Reshaping a minibinder against a Streptomyces immunity protein

How can a small helical protein cover an oily surface while also satisfying the charges around it? That was the problem posed by this site on a Streptomyces contact-dependent growth inhibition system immunity protein. Its mostly helical surface mixed leucines, valines and aromatic rings with acidic side chains, which are costly to shield from water without a polar partner. All structures and outcomes described here were computed, and none was tested by experiment.

The target sequence: MKRERSSVHSRSLEQLEGQRWPDPPEDTTHLVKNVHELRRRPIGTLETHELARLIGQDVGVPWLLPLAVKILRDAAPNHVAGGLYDGDLLYAVVSVRPEVWADAPDLARKLEETVAMLDDLSGEQGDTP

The starting binder, 71 residues long: SRQARLALRVIKHLSSPGQVFDLLIRLAVYEDPSDEEWRALVDEVRKHWGEELAERAREARAAWREARRAQ

Predicted complex (target, then binder):
């Protein structure tokens, strides 16, 4: 249903997982505070570096990975054209634990297609660095 | 393996040598790639990131494998 898909992106990881983390101690690290804050943000509003951080910390991965793969796929033409598609999100995504991919074979296939697209665009254009 | 083949295609697109090194070490530890797969990964690192990083990765895997055999 279209409403259910829209609802996922408007929800936070806290809502999607049905789990409220207690507030972190005030003397904890900036990383821990940031991860807690990001869990309360609608996942559709997360920026690429925020997604990379959460995925890299193994937080919310089943919900975030489809978003991350879509972003990587959409950004591939801009990267080839010299855009600021950096490798931080790509690194986080390819570093995901293998059992996550085993549970999401369609998503794994989409990532491989995205990476193949990236190679084709950069390698086939004759741009010699 | 799937993860090793994916990494082979991705290495040149990463943002920093630290990410490249960390990715290779995670593959060595978690996926335990074949010697053929590993050589291909190290060669790709050498090509796009230089000999020094490639040698560090090769040495780190050798050390990890030595430590694993000792157990």
């Amino acid at each position: 249903m279209k409403r259910e898909r829209s609802s996922v992106h408007s929800r936070s990881l806290e809502q999607l997982e049905g789990q409220r983390w207690p507030d972190p101690p005030e003397d904890t690290t900036h990383l821990v505070k940031n991860v807690h804050e990001l869990r309360r943000r609608p996942i559709g509003t997360l920026e690429t570096h925020e997604l990379a951080r959460l995925i890299g910390q193994d937080v919310g991965v089943p919900w975030l990975l489809p978003l991350a793969v879509k972003i990587l796929r959409d950004a591939a033409p801009n990267h080839v054209a010299g855009g600021l598609y950096d490798g931080d999100l790509l690194y986080a995504v390819v570093s995901v634990r293998p059992e996550v991919w085993a549970d999401a074979p369609d998503l794994a296939r989409k990532l491989e297609e995205t990476v193949a697209m990236l190679d084709d665009l950069s390698g086939e254009q004759g741009d010699t660095p | 393996s799937r993860q090793a083949r994916l990494a082979l295609r991705v290495i040149k697109h990463l943002s920093s040598p630290g990410q490249v090194f960390d990715l290779l070490i995670r593959l060595a530890v978690y996926e335990d790639p074949s010697d053929e797969e590993w050589r291909a990964l190290v060669d790709e690192v050498r090509k796009h990131w230089g000999e020094e990083l490639a040698e560090r990765a090769r040495e780190a895997r050798a050390a990890w494998r030595e430590a694993r055999r000792a157990q």

In the starting model, the binder's first helix lay across the target's Leu90, Val94, Leu111, Val115 and Leu118, with basic side chains reaching Glu112 and Asp119. The following loop and second helix met the target's Gly87, Asp88, Tyr91 and Ser95. Each variant was built on the running best and compared with it, and every change was made in the binder.

1. Changing arginine 9 to alanine left predicted binding about the same. In the first helix, the arginine had rested on the target's Val115 and formed a salt bridge with Asp119. Alanine kept only the Val115 contact, while the binder's Arg5 gained a salt bridge to the target's Glu112, possibly offsetting the loss. The starting design remained the running best.

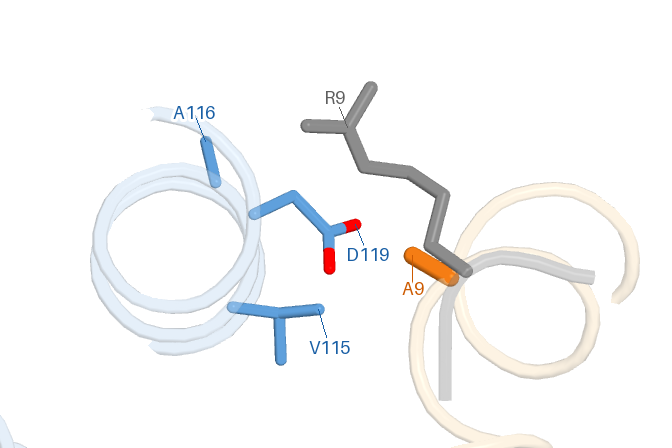
Arginine 9 to alanine near the target's Val115, Ala116 and Asp119, with the old side chain gray, the new one orange and target residues blue. Each close-up shows one of several predicted models, with close polar atoms joined by dashes; some don't hold up in repeat predictions, and the text doesn't count them.

2. With histidine 13 changed to phenylalanine, the binder was predicted to bind more tightly. Both rings, late in the first helix, lay against the target's Leu118, so no new partner explained the gain. A nonpolar ring probably suited the leucine better than histidine, whose nitrogens give up water on burial. This variant became the running best.

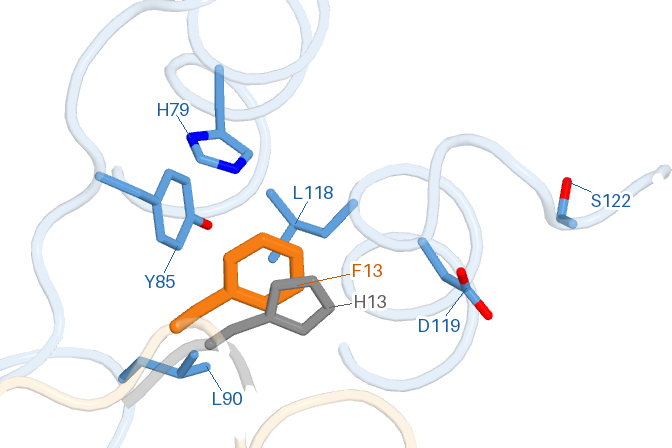
Histidine 13 to phenylalanine, with the target's Tyr85, Leu90, Leu118 and Asp119.

3. Serine 15 to lysine was disfavored by the calculation. This loop serine had touched the target's Gly87 and hydrogen bonded to both the backbone and side chain of Asp88. Lysine traded those bonds for a salt bridge to Asp88, and the binder's Leu14 lost contact with the target's Leu90. A flexible charge was apparently a poor substitute for a short, well-placed hydroxyl, and serine stayed.

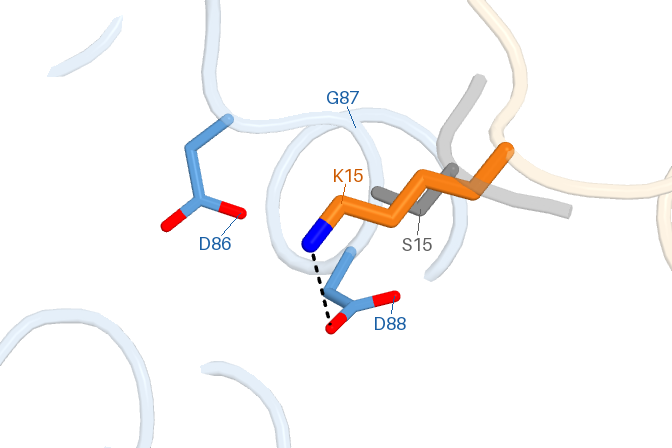
Serine 15 to lysine beside the target's Asp86, Gly87 and Asp88.

4. Arginine 26 to glutamate was predicted to be tolerated, with no clear gain. Either side chain on the second helix only grazed the target's Tyr91 and Ser95, which may be why reversing the charge mattered so little. The change was not carried forward.

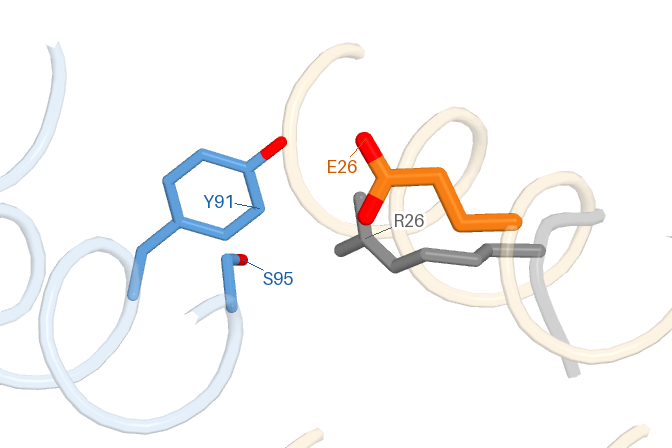
Arginine 26 to glutamate near the target's Tyr91 and Ser95.

5. Predicted binding was weaker when leucine 6 became phenylalanine. The leucine, in the first helix, had sat against the target's Leu111 and Val115. The ring kept Leu111 and reached Val94, Trp101 and Glu112, but left Val115. The binder's Gln3 gained a hydrogen bond to the target's Val96 backbone, while its Arg2 stopped packing against Glu112. The bulky ring may have unsettled the helix despite its wider reach, and leucine was retained.

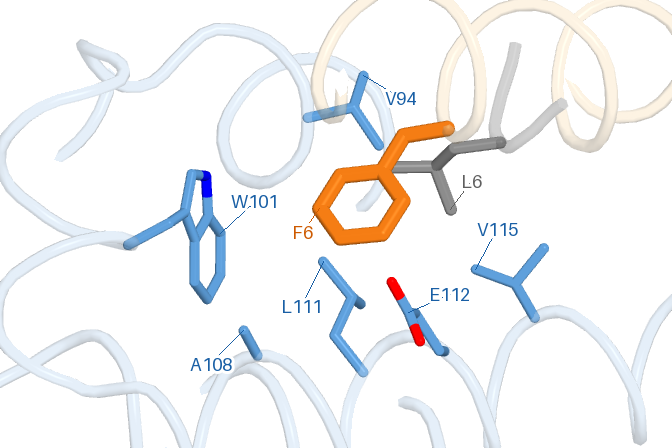
Leucine 6 to phenylalanine among the target's Val94, Trp101, Leu111, Glu112 and Val115.

6. Phenylalanine 13 to methionine made no clear difference to predicted binding. Methionine kept the target's Leu118, also touched Tyr85, Leu90 and Asp119, and hydrogen bonded through its backbone to Tyr85. The extra contacts brought no advantage, suggesting that a sizeable nonpolar side chain mattered more here than aromaticity. Phenylalanine stayed.

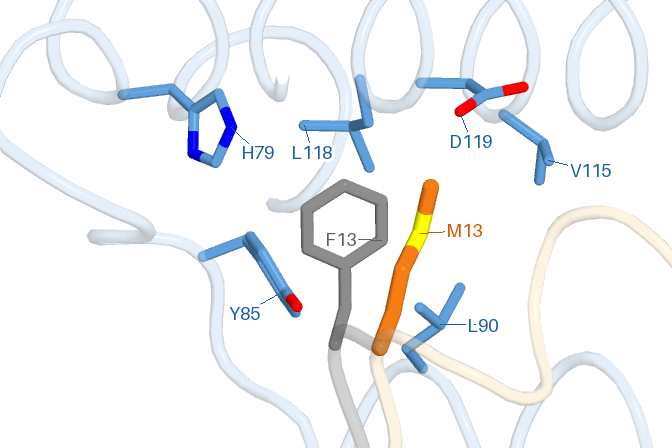
Phenylalanine 13 to methionine, with the target's Tyr85, Leu90, Leu118 and Asp119.

7. The variant changing glutamine 19 to isoleucine was predicted to bind worse. On the second helix, glutamine had leaned on the target's Tyr91 and hydrogen bonded to Asp88. Isoleucine preserved the packing but could not make the bond, which probably left the aspartate less well satisfied. The binder's Leu23 gained contact with the target's Tyr91, but the variant was set aside.

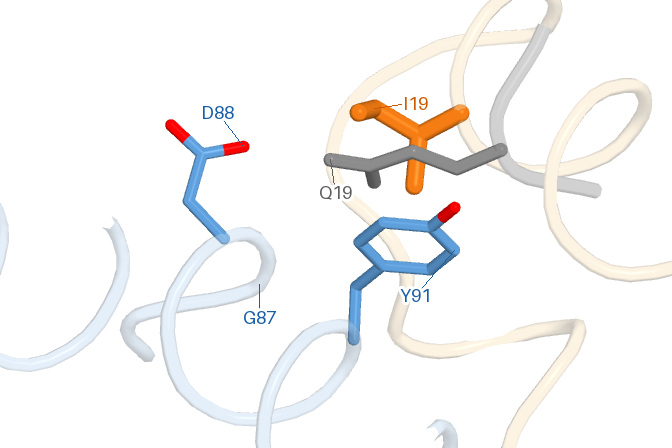
Glutamine 19 to isoleucine near the target's Gly87, Asp88 and Tyr91.

8. Glutamine 19 to valine also weakened predicted binding. Valine touched the target's Tyr91 but offered nothing to Asp88, and the binder's Ser15 lost its bond to that aspartate's backbone as well. Since branched hydrocarbons of both sizes fell short, the missing amide was a likelier cause than bulk. Glutamine was kept.

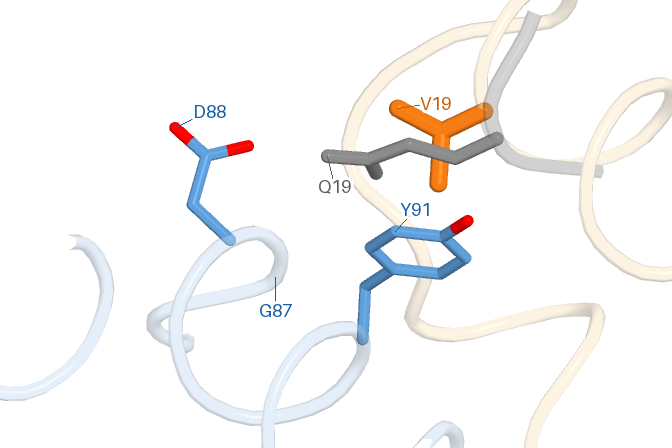
Glutamine 19 to valine near the target's Gly87, Asp88 and Tyr91.

9. Serine 15 to leucine was predicted to be damaging. Leucine lay against the target's Gly87 and Asp88 without the serine's hydrogen bonds. The binder's Lys12 gained a bond to the target's Ser122, but Leu14 again parted from the target's Leu90. As with lysine, a larger residue seemed to disturb the loop, so the running best was unchanged.

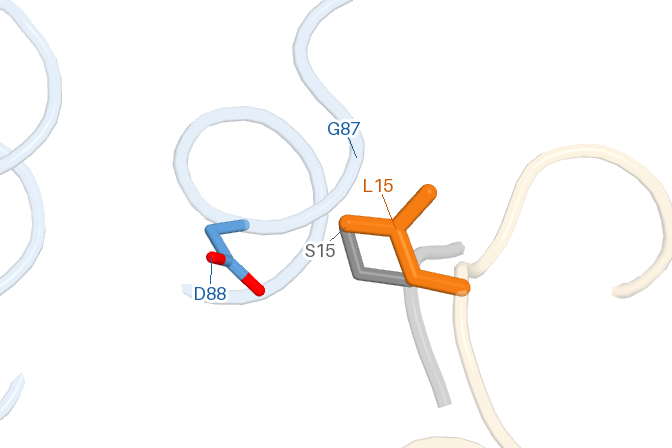
Serine 15 to leucine beside the target's Gly87 and Asp88.

10. Leucine 6 to glutamine, phenylalanine 13 to leucine and leucine 14 to arginine were together strongly disfavored by the calculation. The original residues had covered the target's Leu111, Val115, Leu118, Leu90 and Tyr91. No reliable bound arrangement emerged, so new contacts could not be read. Placing polar groups on this oily surface was a plausible cause, though no single change could be blamed. None was kept.

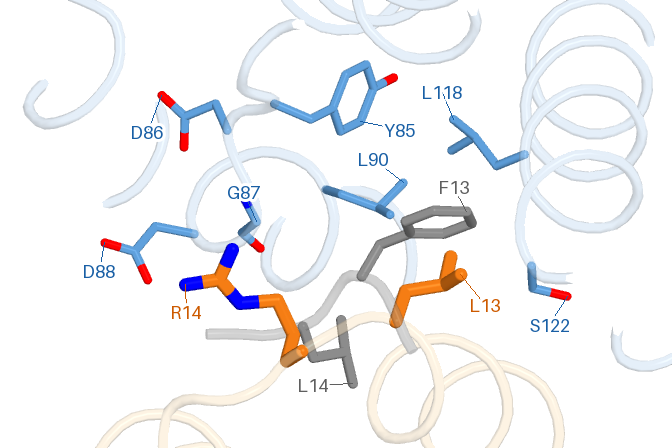
Phenylalanine 13 to leucine and leucine 14 to arginine, with the target's Tyr85, Asp88, Leu90 and Leu118.

11. Valine 10 to alanine made predicted binding stronger. From the first helix, valine had touched the target's Leu90, Val94 and Val115, whereas alanine touched only Leu90. The contacts did not explain the gain, although alanine favors helices more than valine does and might have eased crowding. This became the running best.

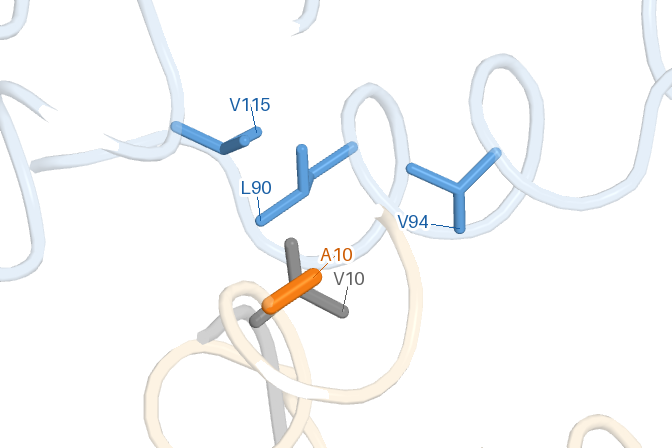
Valine 10 to alanine facing the target's Leu90, Val94 and Val115.

12. Leucine 6 to isoleucine was predicted to be advantageous. Isoleucine kept the leucine's contacts with the target's Leu111, Glu112 and Val115 and added Val94. Nearby, the binder's Gln3 shifted from the target's Pro98 to Trp101, and its Arg2 stopped packing against Glu112. Unlike phenylalanine, isoleucine reached Val94 without giving up Val115, suggesting a better shape match, though it was tested with Ala10 already in the binder. The change was carried forward.

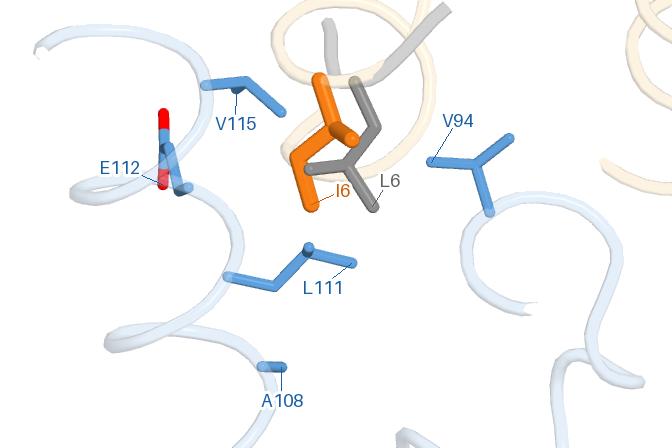
Leucine 6 to isoleucine among the target's Val94, Leu111, Glu112 and Val115.

13. When arginine 2 became tyrosine, predicted binding was essentially unchanged. Near the start of the first helix, arginine had touched the target's Ala108 and formed a salt bridge with Glu112. Tyrosine packed against Trp101, Ala108 and Glu112 and hydrogen bonded to the Ala108 backbone, perhaps repaying the lost charge pair. Arginine stayed.

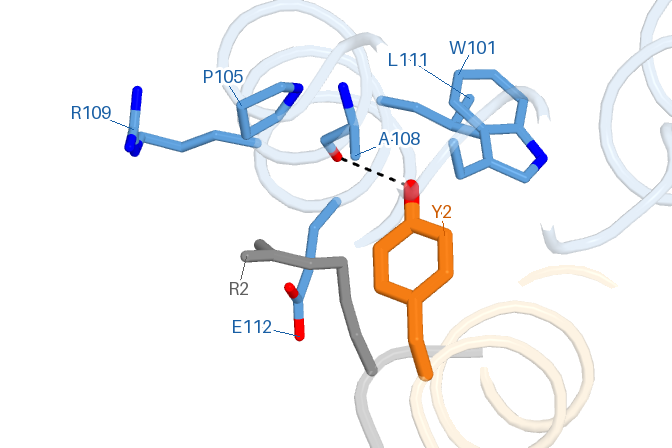
Arginine 2 to tyrosine, with the target's Trp101, Ala108 and Glu112.

14. Histidine 48 to tyrosine was neutral in the calculation. Neither residue made a lasting contact with the target from this third-helix position, consistent with the lack of effect. The running best stood.

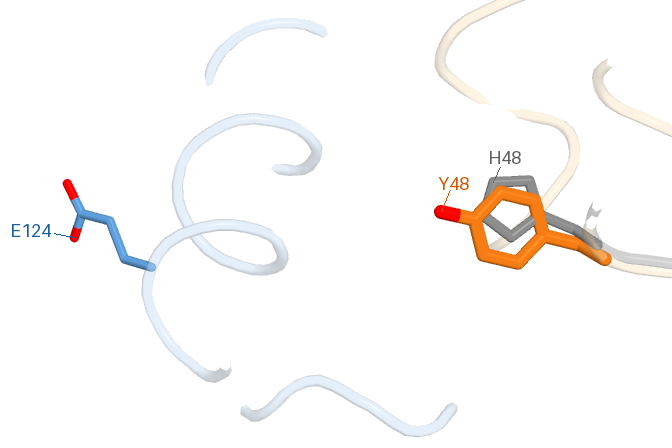
Histidine 48 to tyrosine, shown with the target's Glu124.

15. A variant combining leucine 14 to alanine, leucine 23 to methionine and glutamate 31 to leucine was predicted to bind far more weakly. In the loop, alanine lost the target's Leu90 but still touched Tyr91 and gained a backbone hydrogen bond to it. On the second helix, methionine added Tyr91 to the existing Val94 contact, and leucine touched Pro98 as glutamate had. The binder's Ser15 lost contact with the target's Gly87 and the Asp88 backbone. A loosened loop may have outweighed new bonds from the binder's Gln3, but the changes were not tested separately. All were discarded.

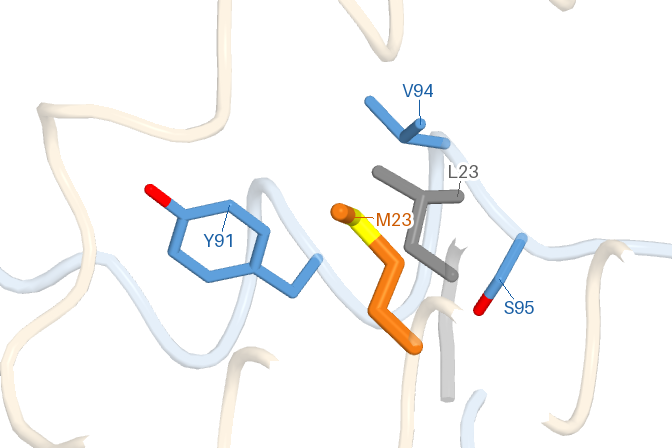
Leucine 23 to methionine near the target's Tyr91, Val94 and Ser95.

16. Glutamine 3 to methionine, arginine 26 to lysine and tyrosine 30 to tryptophan were jointly favored by the calculation. Methionine rested on the target's Trp101 as glutamine had, while lysine only brushed Tyr91 and Ser95, where arginine had packed against Ser95. On the second helix, tyrosine had scarcely reached the target's Pro98, but tryptophan spread over Val96, Arg97 and Pro98. The binder's Arg2 and Asp22 gained hydrogen bonds to the target's Pro105 backbone and Tyr91, respectively, though its Ile6 left Val94. The larger ring plausibly helped, but its share was not isolated. All three changes entered the running best.

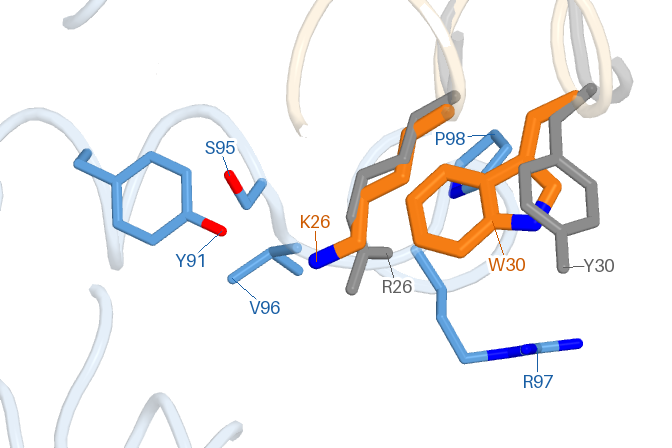
Tyrosine 30 to tryptophan and arginine 26 to lysine, with the target's Tyr91, Ser95, Val96, Arg97 and Pro98.

Variant 16 was the best overall, with a confidently modelled interface and far stronger predicted binding than the start. It carried the substitutions Met3, Ile6, Ala10, Phe13, Lys26 and Trp30.

The final binder sequence: SRMARIALRAIKFLSSPGQVFDLLIKLAVWEDPSDEEWRALVDEVRKHWGEELAERAREARAAWREARRAQ

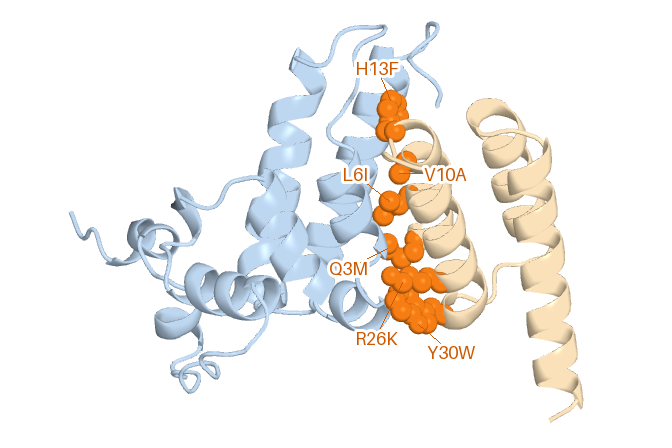
The final complex, with the target pale blue, the binder pale orange and side chains that differ from the start as orange spheres.

Against this target, the predictions favored a closely fitted nonpolar core: the binder's Ile6 against the target's Leu111 and Val115, a small Ala10 against Leu90, and phenylalanine or methionine at binder position 13 against Leu118. The binder's Leu14 covered the target's Leu90 and Tyr91, and both variants replacing it fared far worse, though alongside other changes. The binder's Met3 on the target's Trp101 and Trp30 on the Val96 to Pro98 stretch were supported only as part of a group.

At the target's Asp88, the calculations preferred hydrogen bonds from the binder's Ser15 and Gln19. Basic binder residues paired with the target's Glu112 and Asp119, yet Arg2 and Arg9 were each replaceable. The predictions argued against a bulky ring at binder position 6, large side chains at 15 and branched hydrocarbons at 19, and they rewarded shape and polarity that suited the target more consistently than added contacts.